Q: The target is a Blautia protein, phage derived protein Gp49-like (DUF891), possibly just one domain of it: MKVHSYFSETGRDLIMEYIDSLTEDERIDALSVLECIEKDEFEEIFFKRWEKKIYEVYFRKHNRIFYVTVDKENIYLLHACRKQKNQTEKRIKIL

The starting binder is an antibody Fv: VH: EVQLVQSGAEVKKPGASVKVSCKASGYTSTLKYAYWVRQAPGQGLEWIGEIFTGDDPPNFNEKFKSRATLTVDTSTSTAYLELSSLRSEDTAVYYCARYSAGTYWGQGTLVTVSS VL: DIQMTQSPSSLSASVGDRVTITCKASQNIYYNLAWFQQKPGKAPKGLIYSADDLDSGVPSRFSGSGSGTDFTLTISSLQPEDFATYYCQQQYDSPWTFGQGTKVEIK

The predicted pose of the binder on its target:
């Protein structure tokens, strides 16, 4: 699986900025999850499905990375955040 | 192939506690998430609670929150459920389960609570 | 808590029949539904996750469909080993509640 990050208008990698703001243990878990996706090891990750092509992957109880599957070989990361009560549905509608 | 191997059957008296273990084996991955379910004789499935690895607190079905404790030992890939203040209605088979692109179940642990 | 209601509670069928079991959620769970098979004295076995994805090693005669609040498990041609109780489980919000089960019996 080829993983494409999400960049700001100024070229900043917004997914990696979030990951870099985490504690060392959380960052290791986040990078491990991205590696599992890249290797097609989906049996090693916890995820939820919001739409036919929109998924949410977890690391730790509260941290989320949202992605869309474009085809069988490519995914695009859309957003990374901590879960806020009642915020997930709002984020899916924006995406 | 991932296997979840649970500890053996337990017989307890009312008021006691029980601790059931669930070890992930046959796989090199760290146990990152587990949840617990019970099934009383002749009854359906009842979700008890879930735990992620790390310092995150577990989530419980409110029915069990005051009596249940969930822990994970990442060095041994083993999850634990402890249920205190046992009553006869806690007699059930207790299952651990792992969710990730499908669901893997332990073989179950019969806990019998009788005087 | 999210309530899960299965229909029917039981059914009788013959080998080769097409079997359909439904599950309704009390609120939108999107695609976050799993189906399980359980035989007497055994642990549940995963069949379907994310509404329509097969668990590893599950025969292709099993399929899932639906989203939102209405979900269906279909067995396209019932086999002797498929006589069991089937449960749905929402995997959207804690507690991850189960349906009451559907017992599939030999006719």
């Amino acid at each position: 699986m080829k993983v494409h990050s999400y960049f700001s208008e100024t070229g900043r990698d917004l997914i990696m900025e979030y990951i870099d703001s985490l504690t060392e243990d959380e960052r290791i878990d986040a990078l491990s999850v991205l590696e599992c996706i890249e290797k097609d090891e989906f049996e090693e990750i916890f995820f939820k499905r919001w739409e036919k092509k929109i998924y949410e992957v977890y690391f730790r109880k509260h941290n989320r990375i949202f992605y869309v599957t474009v085809d069988k070989e490519n995914i695009y990361l859309l957003h990374a955040c901590r879960k806020q009560k009642n915020q997930t549905e709002k984020r899916i509608k924006i995406l | 192939e991932v296997q979840l191997v649970q500890s053996g059957a337990e017989v307890k008296k009312p008021g006691a506690s029980v601790k059931v273990s669930c070890k992930a084996s046959g796989y090199t991955s760290t146990l990152k998430y587990a949840y617990w379910v019970r099934q009383a004789p002749g009854q359906g499935l009842e979700w008890i609670g879930e735990i992620f690895t790390g310092d995150d607190p577990p989530n419980f079905n409110e029915k069990f929150k005051s009596r249940a404790t969930l822990t994970v030992d990442t060095s041994t890939s083993t999850a634990y459920l402890e249920l205190s203040s046992l009553r006869s209605e806690d007699t059930a088979v207790y299952y651990c389960a792992r969710y990730s692109a499908g669901t893997y179940w332990g073989q179950g642990t019969l806990v019998t609570v009788s005087s | 808590d999210i309530q899960m209601t299965q229909s029917p509670s039981s059914l009788s069928a013959s080998v080769g029949d097409r079997v359909t079991i439904t599950c309704k959620a009390s609120q939108n769970i999107y695609y976050n539904l799993a189906w399980f098979q359980q035989k007497p004295g055994k642990a549940p076995k995963g069949l379907i996750y994310s509404a329509d994805d097969l668990d590893s090693g599950v025969p292709s005669r099993f399929s899932g469909s639906g989203s939102g609040t209405d979900f269906t498990l279909t067995i396209s041609s019932l086999q002797p080993e498929d006589f069991a109780t089937y449960y749905c489980q929402q995997q959207y919000d804690s507690p991850w509640t189960f349906g009451q089960g559907t017992k599939v019996e030999i006719k």

Where do they meet?

A: The site centers on the target's Phe46 to Glu51 strand, with helix residues such as Ser32, Glu43 and Glu44, plus Arg60 and Lys61. H: and L: mark the antibody's heavy and light chains, each numbered sequentially, and unprefixed residues are the target's. Structures and outcomes alike come from computation, with nothing measured. Each design is compared with the template, the best one so far.

Q: What does H:Thr53Val do in CDR-H2?

A: It is predicted to be harmless, and the template stays. Both side chains only graze Arg60, so the hydroxyl seems to contribute little.

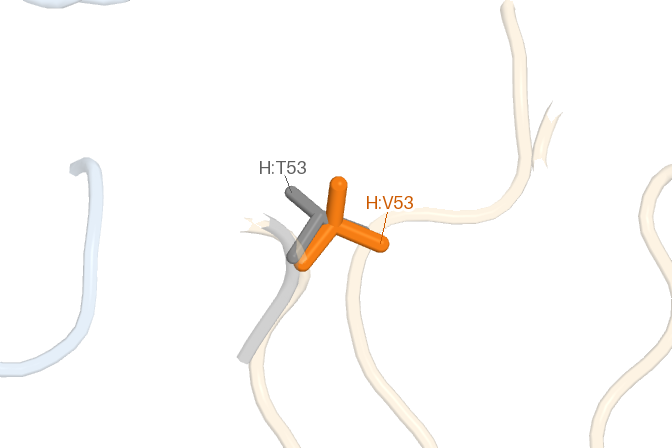
H:Thr53Val, with no target residue near enough to draw; close-ups show old side chains in gray, new ones in orange and target residues in blue. The close-ups each come from a single predicted structure, whose polar contacts are dashed; the description keeps to bonds found in a majority of the models.

Q: And H:Tyr33Pro in CDR-H1?

A: It is predicted to strengthen binding and enters the template. Proline rests against Phe46, as tyrosine does. H:Ser29 loses its hydrogen bond to Glu44, but H:Leu31 gains packing against Asp29 and Ser32, and H:Lys32 bonds to the Glu43 backbone. The small, rigid ring may help the loop settle against the target's helices.

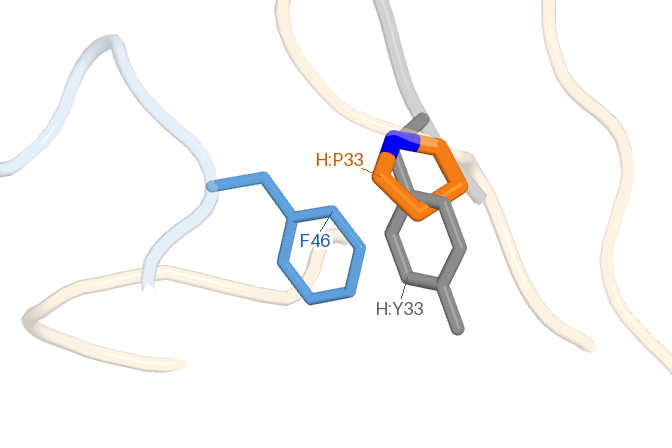
H:Tyr33Pro beside the target's Phe46.

Q: How about H:Leu31Ala/L:Tyr92Gly, in CDR-H1 and CDR-L3?

A: The pair comes out behind in the prediction. Alanine gives up leucine's packing on Asp29, Ser32 and Val33. Glycine keeps the backbone hydrogen bond to Lys48 but no longer covers Trp50, and L:Tyr31 loses touch with Trp50 too. Either shortened side chain could be responsible.

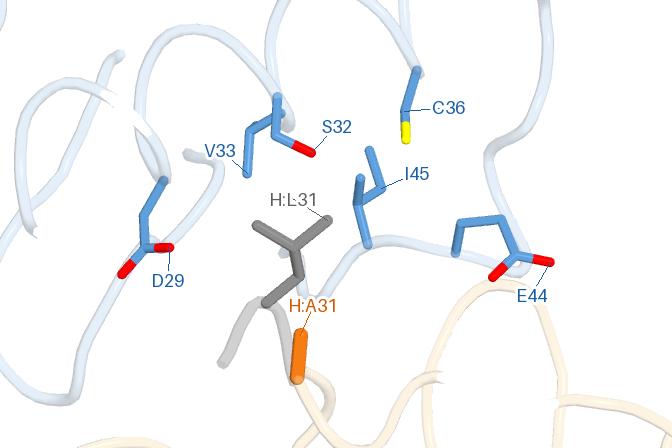
H:Leu31Ala, with the target's Asp29, Ser32 and Val33 among the residues drawn.

Q: What about H:Leu31Met by itself?

A: The calculation disfavors it. Of leucine's three partners, methionine keeps only Val33. Since alanine also loses contact here, leucine's branched shape probably suits this helix surface.

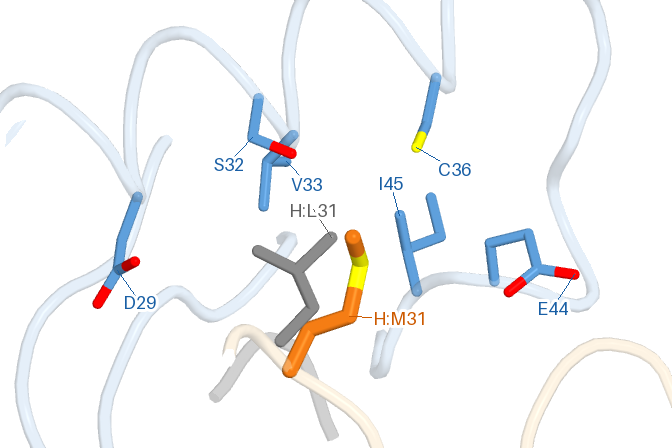
H:Leu31Met near the target's Asp29, Ser32 and Val33.

Q: How does H:Thr30Asn/L:Tyr31Ser, one edit in each CDR1, fare?

A: It is predicted to weaken binding sharply. In the template, H:Thr30 hydrogen-bonds to Asp29, while L:Tyr31 lies across Arg49, Trp50, Glu51 and Lys52 and pairs its backbone with that of Arg49. The edited antibody has no reliable placement, so its contacts cannot tell us which edit matters.

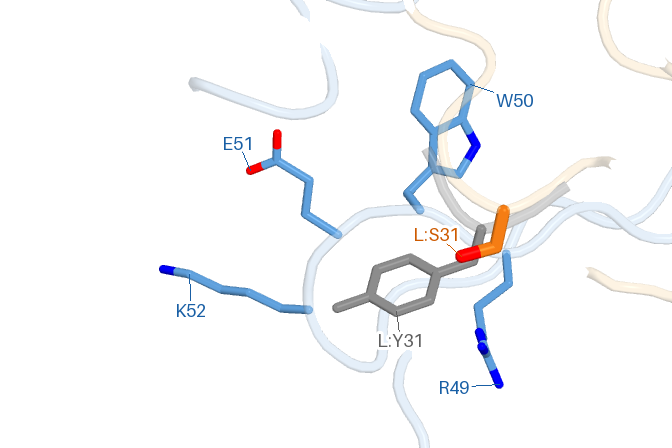
L:Tyr31Ser beside the target's Arg49, Trp50, Glu51 and Lys52.

Q: What happens with L:Asn32Glu in CDR-L1?

A: This is predicted to be very harmful. Asparagine sits against Lys48 and hydrogen-bonds to the Arg49 backbone; with glutamate, the complex cannot be modelled with confidence. A nearby lysine might seem to invite an acid, but glutamate cannot donate a hydrogen bond as the amide can, and Glu56 is close too. Those are possible causes only.

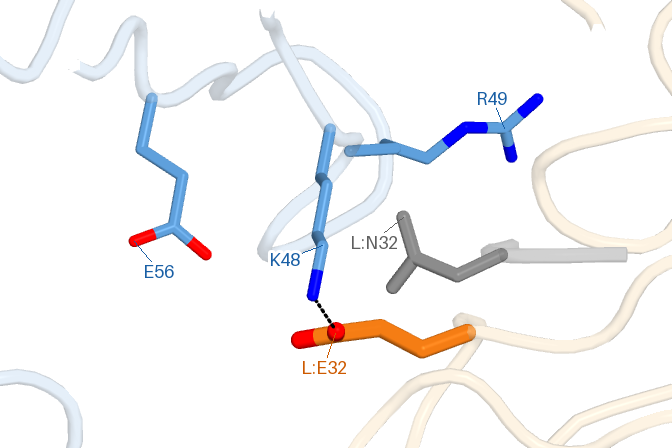
L:Asn32Glu with the target's Lys48, Arg49 and Glu56.

Q: And H:Thr30Asp/L:Ser50Gln?

A: Together they are disfavored by the calculation. In CDR-L2, glutamine keeps serine's backbone bond to Arg49 and adds packing and hydrogen bonds along Phe47 and Arg49. Aspartate, however, loses threonine's bond to Asp29, plausibly because two acids repel. The added contacts do not rescue the pair, though neither edit is isolated.

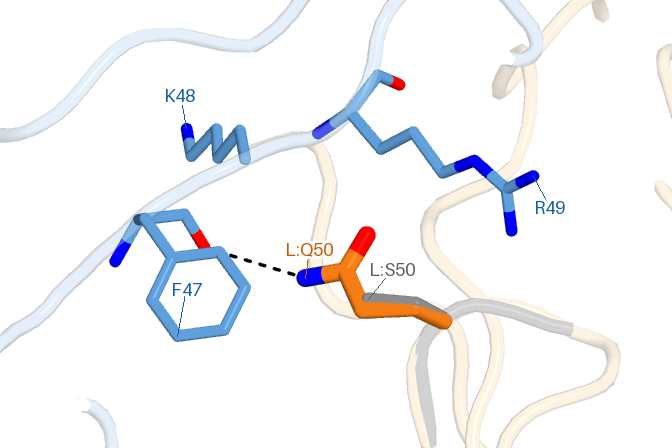
L:Ser50Gln alongside the target's Phe47, Lys48 and Arg49.

Q: What comes of H:Thr53Val/L:Tyr92Phe?

A: This design comes out ahead in the prediction, and both edits join the template. Valine still only brushes Arg60. Phenylalanine retains the Trp50 packing and the backbone bond to Lys48, so the tyrosine hydroxyl looks dispensable. Valine alone made no difference on the earlier template, which points tentatively to phenylalanine. The contacts do not explain the gain, and H:Asp56 even loses a bond to the Lys61 backbone.

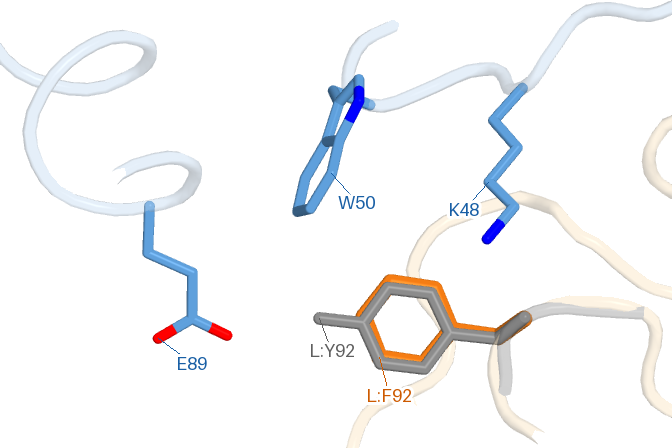
L:Tyr92Phe with the target's Lys48, Trp50 and Glu89.

Q: How about H:Ser100Gly/L:Tyr31Phe?

A: It is predicted to be harmless, leaving the template as it is. In CDR-H3, glycine gives up serine's hydrogen bond to the Ile45 backbone and its packing on Phe47. Phenylalanine reproduces tyrosine's contacts from Arg49 to Lys52. Either the serine contacts count for little, or the two edits offset each other.

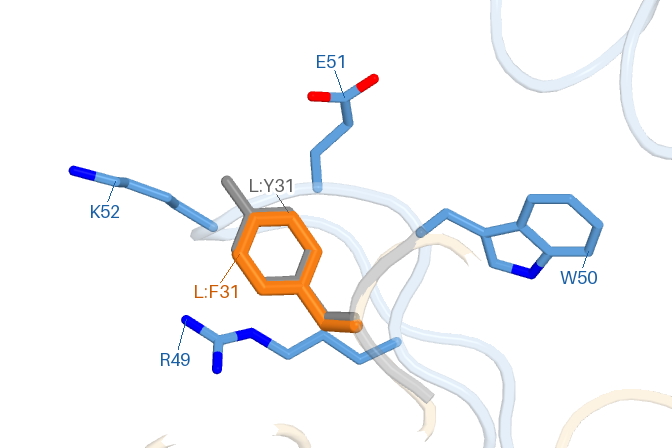
L:Tyr31Phe against the target's Arg49 through Lys52.

Q: What does L:Asp52Gly/L:Gln91Ser do, in CDR-L2 and CDR-L3?

A: It is predicted to weaken binding. Glycine removes aspartate's salt bridge with Arg49, while L:91 hardly reaches Lys48 as either glutamine or serine. The missing charge pair is the likelier cause, though the edits come together.

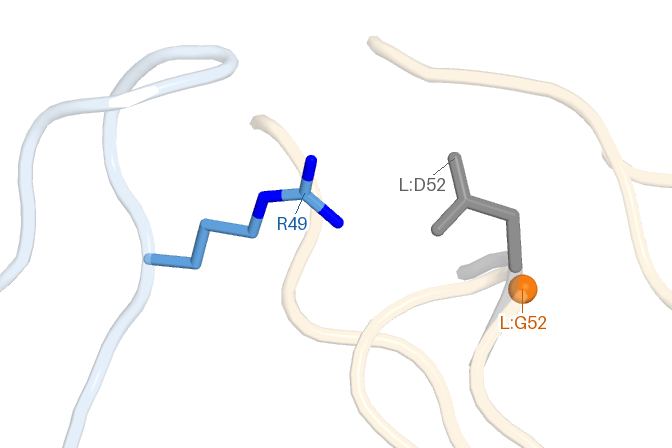
L:Asp52Gly near the target's Arg49.

Q: And H:Gly102Ala/L:Asn32Arg?

A: The prediction puts it behind the template. In CDR-H3, alanine loses glycine's faint contact with Glu43. Arginine keeps the bond to the Arg49 backbone, reaches Trp50 and forms a salt bridge with Glu56, but brings its positive charge close to Lys48. Its neighbors L:Tyr31 and L:Phe92 lose their backbone bonds to the strand. Taken with the glutamate result, this suggests that L:32 suits a compact, neutral residue, although alanine may share the blame.

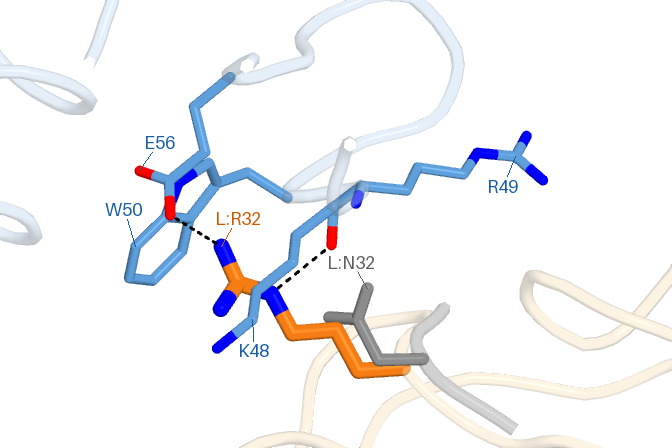
L:Asn32Arg among the target's Lys48, Arg49, Trp50 and Glu56.

Q: What about H:Phe52Met in CDR-H2?

A: It is predicted to be helpful and becomes part of the template. Phenylalanine packs against Phe46, Arg60 and Lys61, whereas methionine meets Tyr58 instead. H:Pro57 and H:Asn59 lose their hydrogen bonds to Lys61, and H:Tyr99 gains one to the Phe47 backbone. The flexible side chain may let the heavy chain sit better on the strand, but these mixed changes leave the reason uncertain.

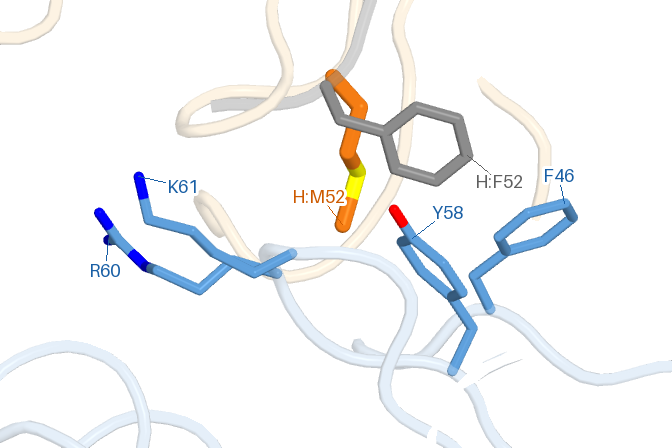
H:Phe52Met with the target's Phe46, Tyr58, Arg60 and Lys61.

Q: How does L:Asp52Tyr fare?

A: It is predicted to be harmful. The salt bridge with Arg49 disappears, and the ring makes only glancing contact. Both a tiny and a bulky uncharged replacement appear in losing designs, so the negative charge is probably what counts.

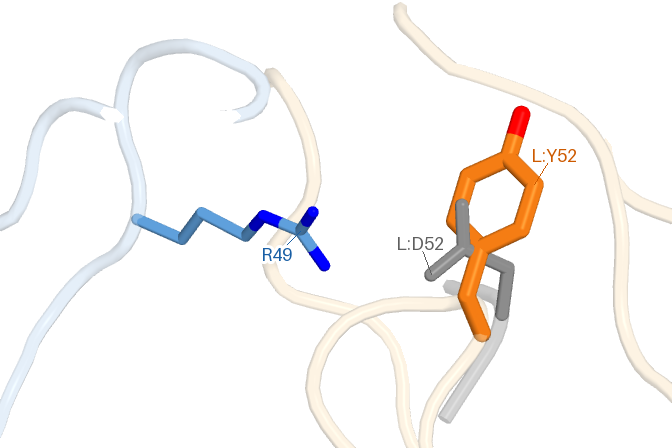
L:Asp52Tyr beside the target's Arg49.

Q: What about L:Tyr31Phe alone?

A: The calculation is indifferent to it, so tyrosine stays. Phenylalanine covers the same stretch from Arg49 to Lys52 and adds a backbone pairing with Arg49. The hydroxyl appears unnecessary.

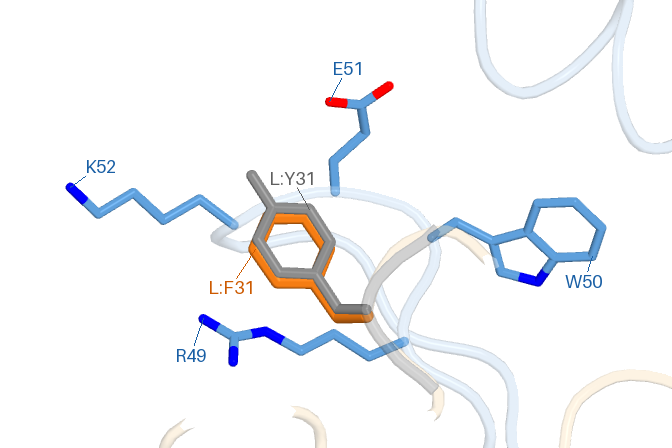
L:Tyr31Phe alongside the target's Arg49, Trp50, Glu51 and Lys52.

Q: And L:Tyr31Ser alone?

A: It comes out far behind in the prediction. Serine reaches only Arg49, leaving Trp50, Glu51 and Lys52 without the ring's cover. New heavy-chain contacts, including a salt bridge from H:Lys32 to Glu44, do not compensate. With phenylalanine tolerated, the ring seems to be what matters, and its loss could also account for the earlier result with H:Thr30Asn/L:Tyr31Ser.

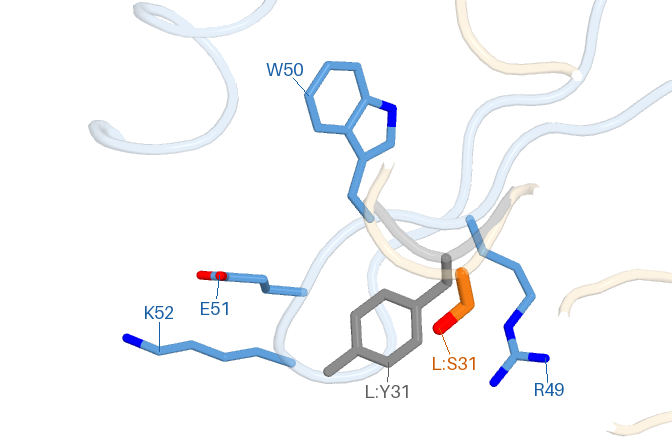
L:Tyr31Ser with the target's Arg49 through Lys52.

Q: What does H:Asp55Glu do in CDR-H2?

A: It is predicted to be harmless and is not carried forward. Aspartate hydrogen-bonds to Tyr58 and the Lys61 backbone; the longer glutamate instead lies against Lys61 and forms a salt bridge with it. This looks like an even trade.

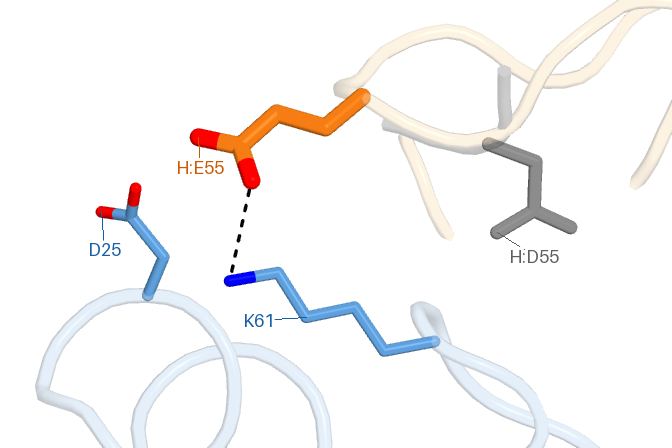
H:Asp55Glu near the target's Asp25 and Lys61, with the old binder laid onto the new pose.

Q: Which design is best overall?

A: The one carrying H:Tyr33Pro/H:Phe52Met/H:Thr53Val/L:Tyr92Phe. It comes out far ahead of the start in the prediction, with moderate confidence in its modelled interface.

Its sequence is: VH: EVQLVQSGAEVKKPGASVKVSCKASGYTSTLKPAYWVRQAPGQGLEWIGEIMVGDDPPNFNEKFKSRATLTVDTSTSTAYLELSSLRSEDTAVYYCARYSAGTYWGQGTLVTVSS VL: DIQMTQSPSSLSASVGDRVTITCKASQNIYYNLAWFQQKPGKAPKGLIYSADDLDSGVPSRFSGSGSGTDFTLTISSLQPEDFATYYCQQQFDSPWTFGQGTKVEIK

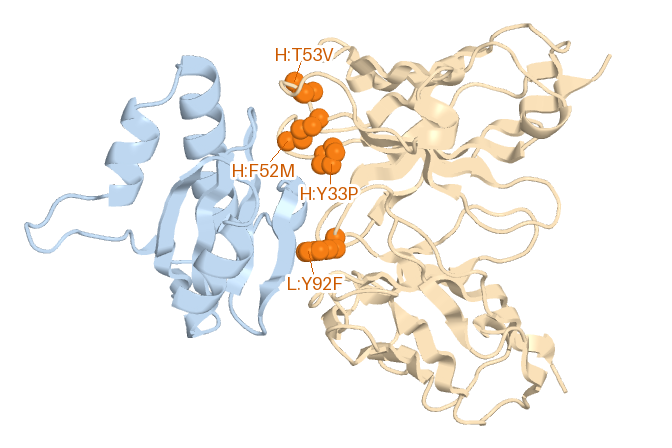
The whole final complex, with the target in pale blue, the binder in pale orange and the side chains that differ from the start as orange spheres.

Q: What does this target want from a binder?

A: The predictions favor a light chain fitted closely to the Lys48 to Lys52 stretch. That means an aromatic ring at L:31, either tyrosine or phenylalanine, asparagine at L:32 to bond to the Arg49 backbone, and aspartate at L:52 to pair with that arginine's charge. A ring at L:92 covers Trp50, with phenylalanine in the best design.

On the heavy chain, they favor leucine at H:31 against Asp29, Ser32 and Val33, proline at H:33 on Phe46, and methionine at H:52 by Tyr58. H:Tyr99 and L:Trp96 also pack against Phe46, though no edit tests them. H:53 accepts threonine or valine, and H:55 either acid.

The predictions argue against losing the L:31 ring, removing the L:52 charge or replacing H:Leu31. They also disfavor glutamate at L:32 and, less certainly, arginine there or an acid at H:30 facing Asp29. A new salt bridge or hydrogen bond is no guarantee of a predicted gain, especially when it comes at the cost of contacts along the strand.